The target is a biotin-requiring enzyme from Burkholderiales, or possibly one domain of it.

Target sequence: MSEIHLPQDAWQDVEPGTEALLEQWLVKPGDSVKAGQSVAVVVMVKTSIDVLAPEDGVLDQVLIEADATVAQGKPLATLRAA

Starting antibody Fv, with VH and VL each numbered sequentially: VH: QVQLQESGPGLVKPSETLSLTCTVSGFSSKIHFDHWVRQAPGKGLEWLGVIRSDGKAFYNTPFTSRLTISVDTSKNQFSLKLSSVTAADTAVYYCARSGSLLFQHWGQGTLVTVSS VL: EIVLTQSPDFQSVTPKEKVTITCRASQSVGLSLHWYQQKPDQSPKLLIKHASLLMSGIPSRFSGSGSGTDFTLTINSLEAEDAATYYCQQSKEIPLTFGQGTKLEIK

Computed backbone of the complex, before any changes:
């Protein structure tokens, strides 16, 4: 079981306490994914970020729903082995 | 069912301030981005700036000294003030709202002419 | 600033033909590239977000592809109502920018 996070550099030059907005999930729980596949789009203050699967697997649980915000350090979803 | 409507004067004299208001109805997301985009007659689309629902605003580089975008959450409105206008500011002005940095819901647009 | 260059600027097209419009970004925008249709005297309408996600209510003859710097909007069998100007827009970073537009007319 691994976690899907925003890349660490997404928070560079962002004021402390700022939250990102999860705009769109591109996959749903139960979908197979490949390492490097875009699984979500997140809006940071000035940028859009494609969130990538860190490894091959199956999307297990969505922890941050679309239209919700995410704080630094919080996982977006869990990924389990196929 | 999301509706945006621009309002304001259609004619502005050179050197004065262009002022527009966008009234929003039917949008329920608590986090949103309120944009202004313009289009000079016969020309393409130009993004002017955005204000986020928390009040943070960001402006396109040529407008940083002349443009103010503000919100009035009690009236579900956001506004544009563009100072020191010239004929080059003649355009159709659109307001737009979305949950992101793309333009899902647009107003109908209002033509503003800058002329003596 | 990310510059978006569309090709072609103008195209006269016969109904039922396949139409391809390209958008090239001056630097990578990942999947943060969106397509709009604008008919005369109307507001732009979002067709496709994030390179390939078709908006609800948009006919399936529209599709988008690409990532990074090279993107394509395809109309698989053109209909007369598709005569319009098409714009790409990047949301990778502020300032947000549009391509210069591609005007499609019916022959």
């Amino acid at each position: 079981m691994s976690e899907i996070h925003l890349p660490q550099d997404a928070w560079q030059d962002v004021e402390p306490g700022t939250e990102a907005l999860l705009e769109q999930w591109l996959v749903k729980p139960g979908d197979s994914v490949k390492a490097g596949q875009s699984v979500a789009v997140v809006v940071m203050v000035k940028t859009s970020i494609d969130v990538l699967a860190p490894e091959d697997g199956v999307l297990d649980q969505v922890l941050i729903e679309a239209d919700a915000t995410v704080a630094q350090g919080k996982p977006l979803a869990t990924l389990r082995a196929a | 069912q999301v509706q945006l409507q621009e309002s304001g004067p259609g004619l502005v004299k050179p050197s004065e301030t262009l002022s527009l208001t966008c009234t929003v109805s039917g949008f329920s997301s608590k986090i949103h981005f309120d944009h202004w985009v313009r289009q000079a007659p016969g020309k393409g689309l130009e993004w002017l700036g955005v204000i986020r629902s928390d009040g943070k605003a960001f402006y396109n580089t040529p407008f940083t000294s002349r443009l103010t975008i503000s919100v009035d959450t009690s009236k579900n409105q956001f506004s544009l003030k563009l100072s020191s206008v010239t004929a080059a500011d003649t355009a159709v002005y659109y307001c737009a709202r979305s949950g992101s940095l793309l333009f899902q819901h647009w107003g109908q647009g209002t033509l503003v002419t800058v002329s003596s | 600033e990310i510059v978006l260059t569309q090709s072609p600027d103008f195209q006269s097209v016969t109904p039922k033909e396949k139409v391809t419009i390209t958008c090239r970004a001056s630097q990578s925008v990942g999947l943060s590239l969106h397509w709009y249709q604008q008919k005369p005297d109307q507001s732009p309408k979002l067709l496709i977000k994030h390179a390939s996600l078709l908006m609800s209510g948009i006919p399936s003859r529209f599709s988008g592809s690409g990532s990074g710097t090279d993107f394509t909007l395809t109309i698989n069998s053109l209909e007369a109502e598709d005569a319009a100007t098409y714009y790409c827009q990047q949301s990778k970073e502020i300032p947000l920018t549009f391509g210069q537009g591609t005007k499609l007319e019916i022959k």

All structures and binding effects described here come from computational prediction, and none has been measured.

## Design 1: VL L53D

The predicted outcome of VL L53D for engagement of the target is a large loss. In the starting design, this CDR-L2 leucine rests against target Q24. With aspartate in its place, the complex cannot be modelled reliably, so there are no new contacts to inspect.

Aspartate is short, charged and costly to strip of water, which may make it a poor substitute where leucine provides a nonpolar surface. The starting sequence remains the working design.

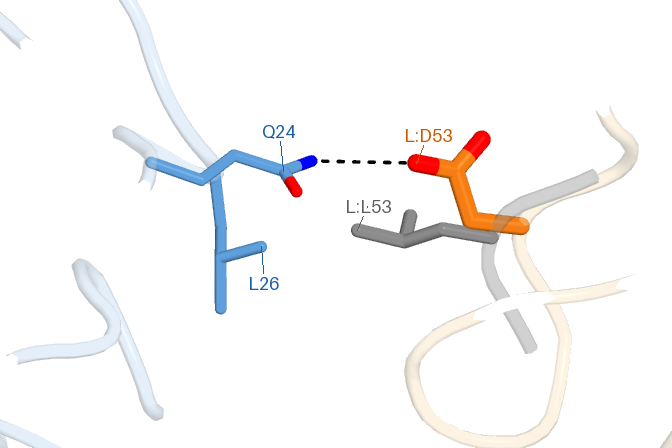
VL L53D is shown near target Q24 and L26, with the old side chain in gray, the new one in orange and the target residues in blue. Throughout, dashed lines are the polar contacts of just the one model drawn; the discussion ignores those that don't recur across predictions.

## Design 2: VH A57T

The VH A57T variant is predicted to bind the target about as well as the working design. Neither alanine nor threonine at this CDR-H2 position keeps a consistent contact with the target, so the added hydroxyl and methyl groups have no evident partner there.

Elsewhere, VL H50 gains packing against target E23, while VH F33 loses its contact with target V43 and VH L101 with target K46. These shifts bring no net benefit, and the alanine stays.

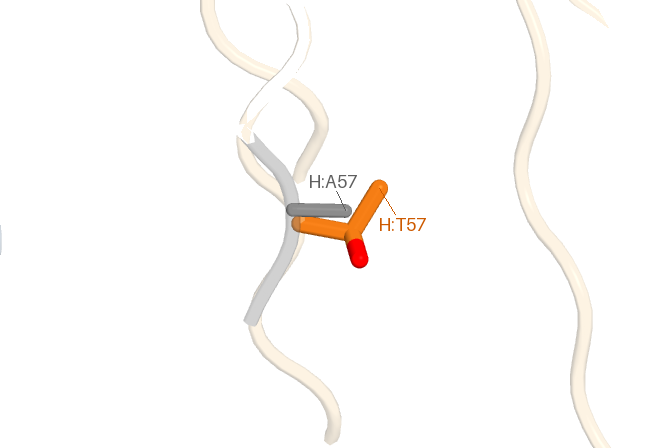
VH A57T is shown with no target residue near enough to be drawn.

## Design 3: VH L102Y

Introduced into the working design, VH L102Y produces a large gain in predicted binding. The CDR-H3 leucine only grazes target E23. Tyrosine lies against that glutamate and forms a hydrogen bond with it, while nearby VH S100 gives up its own hydrogen bond to the same residue.

A glutamate offers both a short hydrocarbon stem and a carboxylate that accepts hydrogen bonds. Tyrosine, with a flat ring and a hydroxyl donor, can complement both parts, which plausibly explains the gain. VH L102Y enters the working design.

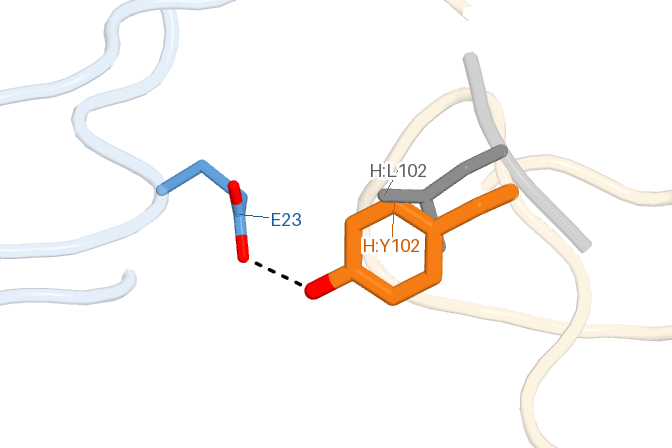
VH L102Y is shown with target E23.

## Design 4: VH I31Y

VH I31Y is expected to lower affinity for the target sharply. In CDR-H1, the isoleucine sits against target L21 and T69. Tyrosine keeps the contact with the threonine but loses the one with the leucine, and its hydroxyl finds no hydrogen-bonding partner on the target.

A compact, branched aliphatic side chain seems to fit this patch better than a long, flat ring. A larger residue does not necessarily make more contact. The working design keeps VH I31.

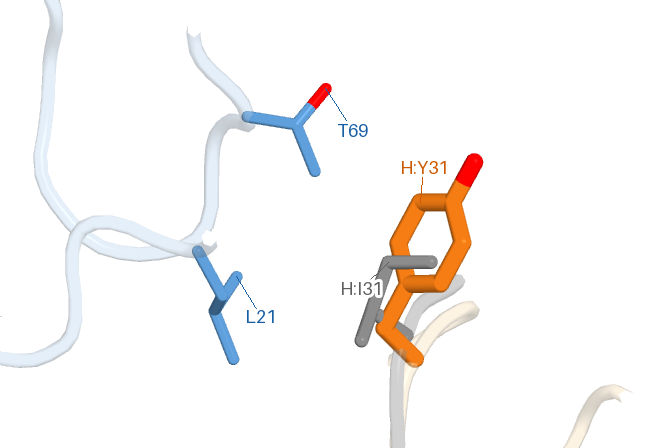
VH I31Y is shown with target L21 and T69.

## Design 5: VL S91T

In the predictions, the VL S91T mutant looks like a step backward. The CDR-L3 serine uses its backbone to hydrogen-bond to target S48. Threonine retains that interaction and adds a backbone-to-backbone bond with the same residue. Further along the loop, however, the main-chain bonds from VL K92 to target S48 and from VL I94 to target K46 disappear.

Threonine branches at its beta carbon, which restricts the backbone and may pull the loop out of register with the target. The local gain appears to cost more among the neighbours, and the replacement is dropped.

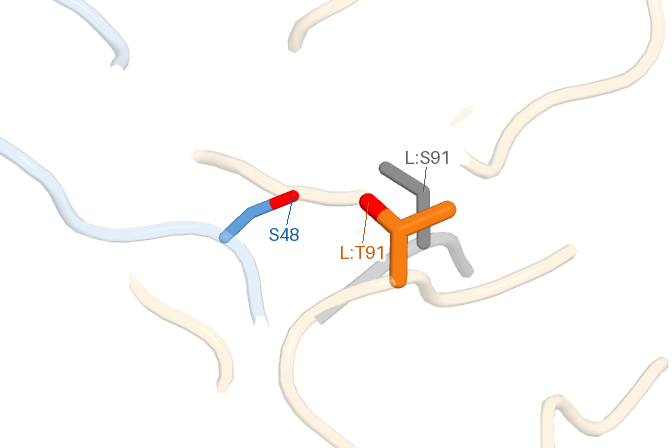
VL S91T is shown with target S48.

## Design 6: VH S29R

Predicted binding after VH S29R is better than that of the working design. The CDR-H1 serine has no lasting contact with the target, whereas arginine forms a salt bridge with target D67. Its length and positive charge suit an acidic residue that serine apparently cannot reach.

Packing is lost between VH F33 and target V43 and between VH L101 and target T47, but the new charge pair seems to outweigh this. VH S29R joins VH L102Y in the working design.

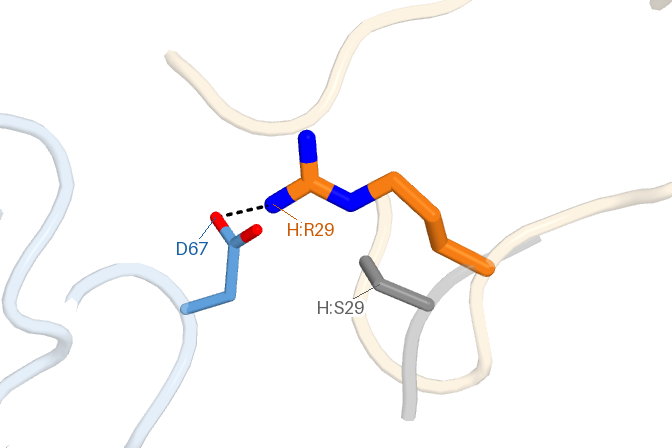
VH S29R is shown with target D67.

## Design 7: VL E93D

For VL E93D, the computed outcome is essentially no change in engagement of the target. The CDR-L3 glutamate only brushes target K46 and T47, and aspartate does the same.

The replacement keeps the negative charge and shortens the side chain by a methylene group. Although a target lysine is close, neither acid forms a salt bridge with it, so there is probably little for the shortening to disturb. VL E93 is retained.

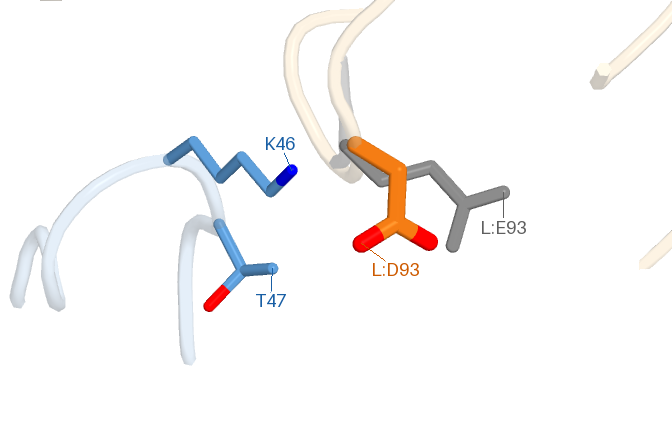
VL E93D is shown with target K46 and T47.

## Design 8: VH Y102L

The VH Y102L variant is expected to bind the target far less avidly than the working design. Restoring the original leucine removes the tyrosine's hydrogen bond and packing with target E23 and leaves only a glancing contact. VH S100 recovers its hydrogen bond to that glutamate, evidently without making up the difference.

This reversal mirrors design 3 and shows that the predicted advantage of tyrosine persists with VH R29 present. VH Y102 stays.

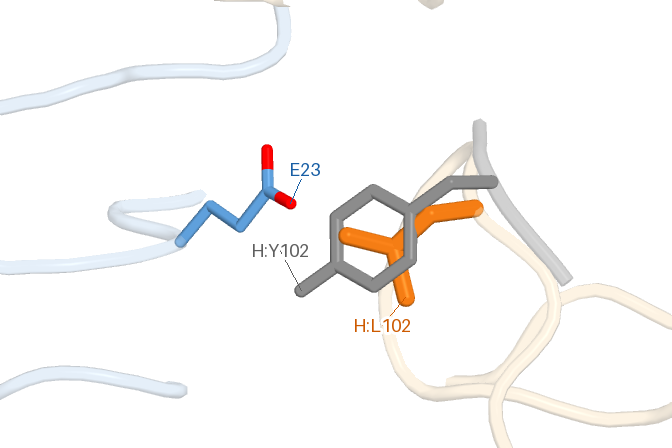
VH Y102L is shown with target E23.

## Design 9: VL K92S

Placed in the working design, VL K92S produces a loss in modelled binding. The CDR-L3 lysine is hydrogen-bonded to the backbone of target S48 through both its main chain and its side chain. Serine keeps neither interaction and merely skims target T47 and S48.

Other contacts appear: VL S91 pairs backbone to backbone with target S48, VH F33 meets target V43, and VH L101 meets target T47. They do not compensate. Serine is probably too short to stand in for the lysine side chain, and the lost main-chain bond suggests that the loop shifts as well. The lysine is kept.

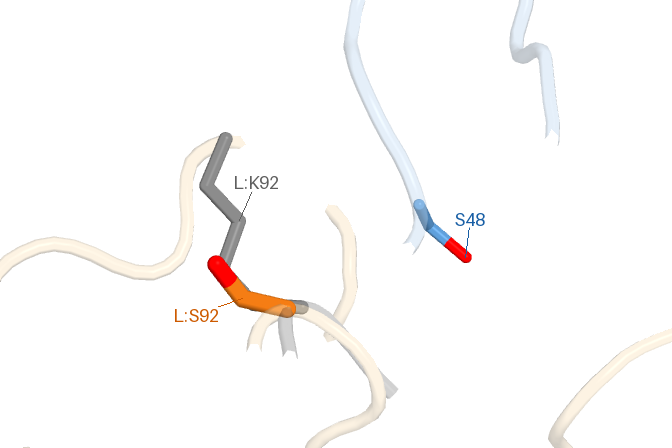
VL K92S is shown with target S48.

## Design 10: VH Y102K

VH Y102K is expected to reduce affinity for the target greatly. Lysine forms a salt bridge with target E23, and VH S100 regains its hydrogen bond to that residue, but the packing and hydrogen bond supplied by tyrosine are gone.

An opposite charge alone is therefore not enough here. A flexible lysine must give up water and freedom of movement to make its bridge, and it offers no broad surface to lay against the glutamate. Taken with the leucine result, this suggests that the site favors packing and polar bonding together. The working design keeps tyrosine.

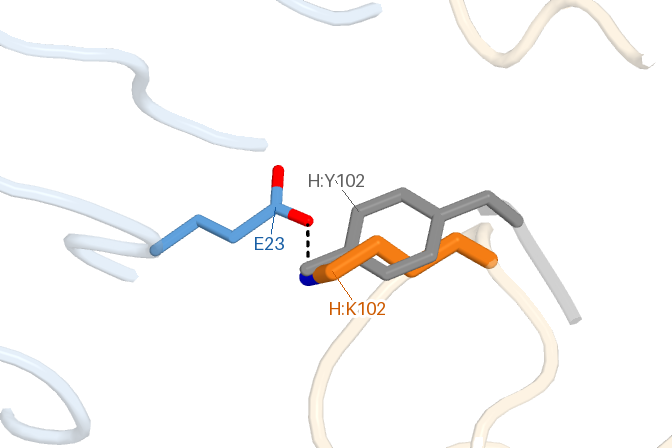
VH Y102K is shown with target E23.

## Design 11: VL L53H

As modelled, the VL L53H mutant looks like a large step backward. Histidine exchanges the leucine's packing against target Q24 for a hydrogen bond, and neighbouring VL H50 also stops packing against that glutamine. In CDR-L3, VL S91 loses its backbone hydrogen bond to target S48, and the VL K92 side chain loses its bond to the same residue.

A new hydrogen bond from VL S32 to target S48 and renewed contact between VH F33 and target V43 do not rescue the design. Since aspartate and histidine both fare poorly, nonpolar packing appears to matter at this position. VL L53 remains.

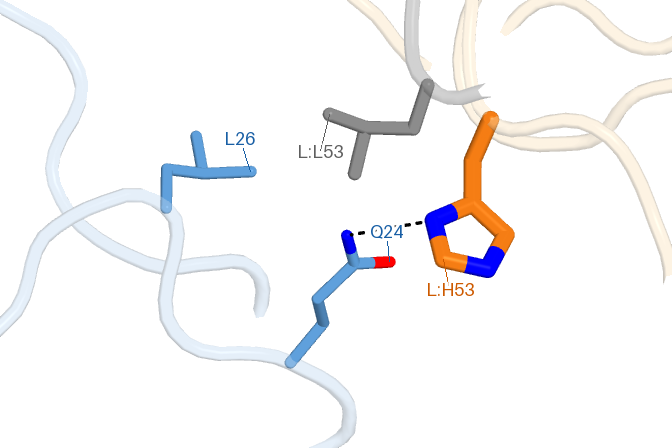
VL L53H is shown with target Q24 and L26.

## Design 12: VH F58Q

Computed binding after VH F58Q is worse than that of the working design. The CDR-H2 phenylalanine lies across V45 and K46 in a target loop. Glutamine still touches the lysine but no longer covers the valine, whose nonpolar side chain is presumably better matched by a ring than by an amide.

The VL K92 side chain also loses its hydrogen bond to the backbone of target S48. Meanwhile, VH I31 gains contact with target T69, VH F33 with target V43, and VH R52 hydrogen-bonds to the backbone of target E19. These additions fall short, and the phenylalanine is retained.

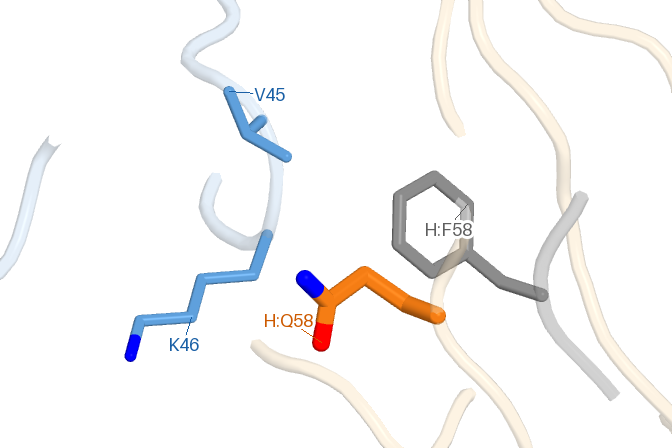
VH F58Q is shown with target V45 and K46.

## Design 13: VH R52Y

The predicted outcome of VH R52Y for engagement of the target is an improvement. This CDR-H2 arginine bonds to the backbone of target E19 in the starting complex, but in the working design it makes only marginal contact with target V45. Tyrosine settles against that valine and hydrogen-bonds to its backbone. The hydrogen bond from VH S100 to target E23 also returns.

A valine in a loop can present a nonpolar side chain beside available backbone groups, and tyrosine seems well suited to using both. VH R52Y is carried forward with VH S29R/L102Y.

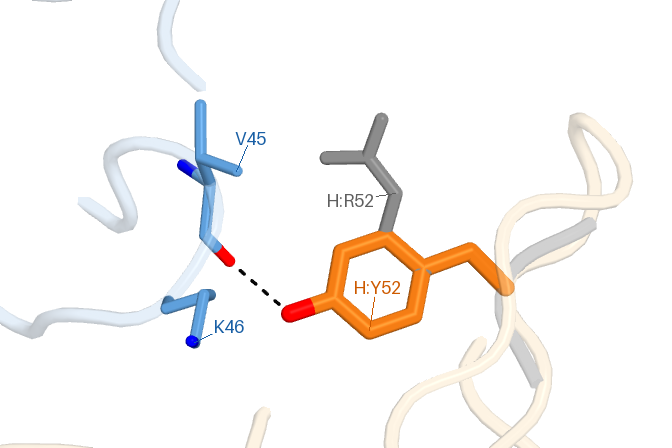
VH R52Y is shown with target V45 and K46.

## Design 14: VL E93D

With VH Y52 now in place, the VL E93D variant is predicted to bind about as well as the working design. As in design 7, either acid makes only faint contact with target K46 and T47, and no contacts change elsewhere.

The same result in both backgrounds suggests that the length of this acidic side chain matters little, though it says nothing about other kinds of residue. Glutamate stays.

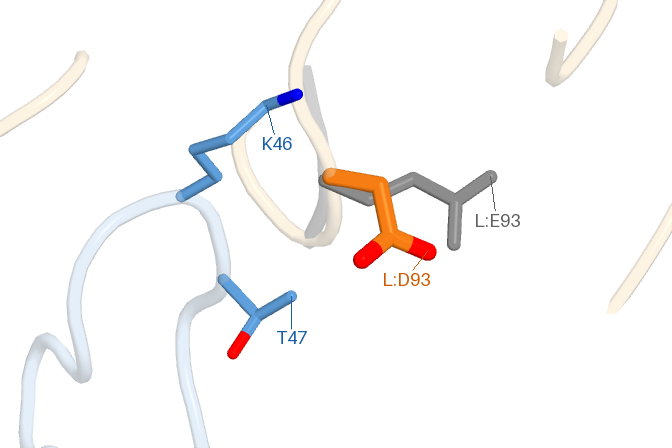
VL E93D is shown beside target K46 and T47.

## Design 15: VH S100H

Introduced into the working design, VH S100H produces a large loss in predicted binding. At this CDR-H3 position, both serine and histidine sit against target E23 and hydrogen-bond to it. The only contact lost is the packing of VL L53 against target Q24.

The contacts do not readily explain so large an effect. One possibility is that the bulkier imidazole crowds the region around target E23 and disturbs the adjacent glutamine. The serine is kept.

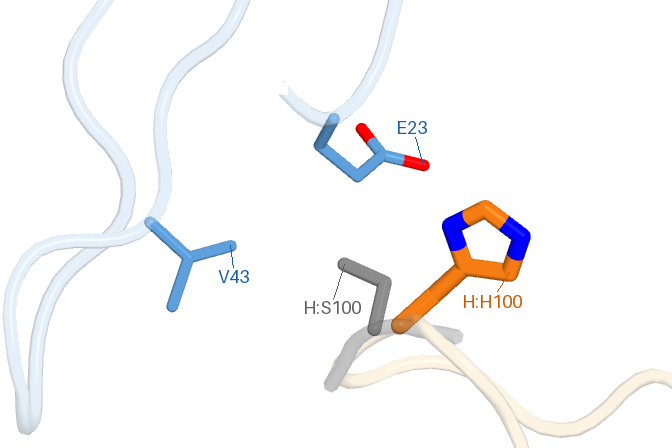
VH S100H is shown with target E23 and V43.

## The resulting design and what the target favors

The best design overall carries VH S29R/R52Y/L102Y with VL unchanged. It is predicted to bind far better than the starting design, and its interface is modelled with confidence.

Final sequence: VH: QVQLQESGPGLVKPSETLSLTCTVSGFSRKIHFDHWVRQAPGKGLEWLGVIYSDGKAFYNTPFTSRLTISVDTSKNQFSLKLSSVTAADTAVYYCARSGSLYFQHWGQGTLVTVSS VL: EIVLTQSPDFQSVTPKEKVTITCRASQSVGLSLHWYQQKPDQSPKLLIKHASLLMSGIPSRFSGSGSGTDFTLTINSLEAEDAATYYCQQSKEIPLTFGQGTKLEIK

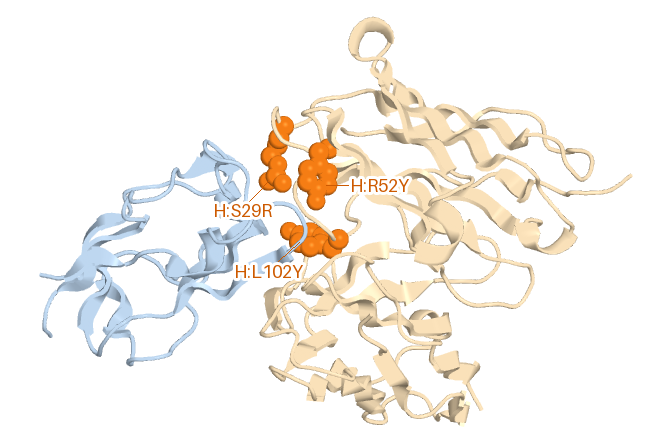
The whole final complex is shown with the target in pale blue, the binder in pale orange and the side chains that differ from the start as orange spheres.

The predictions favor side chains that combine packing with a hydrogen bond. The strongest case is tyrosine at VH 102, which engages target E23 alongside VL H50 and a small serine at VH 100. Tyrosine at VH 52 does similar work on target V45, with phenylalanine preferred at VH 58 beside target K46. A long, positive arginine is favored at VH 29, where it reaches target D67.

They also favor keeping aliphatic residues at VH 31, against target L21, and at VL 53, against target Q24. In CDR-L3, VL S91, K92 and I94 hold target S48 and K46 through backbone hydrogen bonds, with serine and lysine preferred over the alternatives tried. Other contacts are present but untested by replacement: VH F33 and L101 cover target V43, VL K49 bonds to target Q24, and the backbone of VL L31 bonds to target D50. VH A57T and VL E93D make little predicted difference.

The predictions argue against the bulkier rings tried at VH 31 and VH 100, polar substitutes at VL 53 and VH 58, and replacements that disturb the backbone pairing of CDR-L3. At VH 102, they disfavor giving up tyrosine for either leucine or lysine, even when the exchange creates a salt bridge.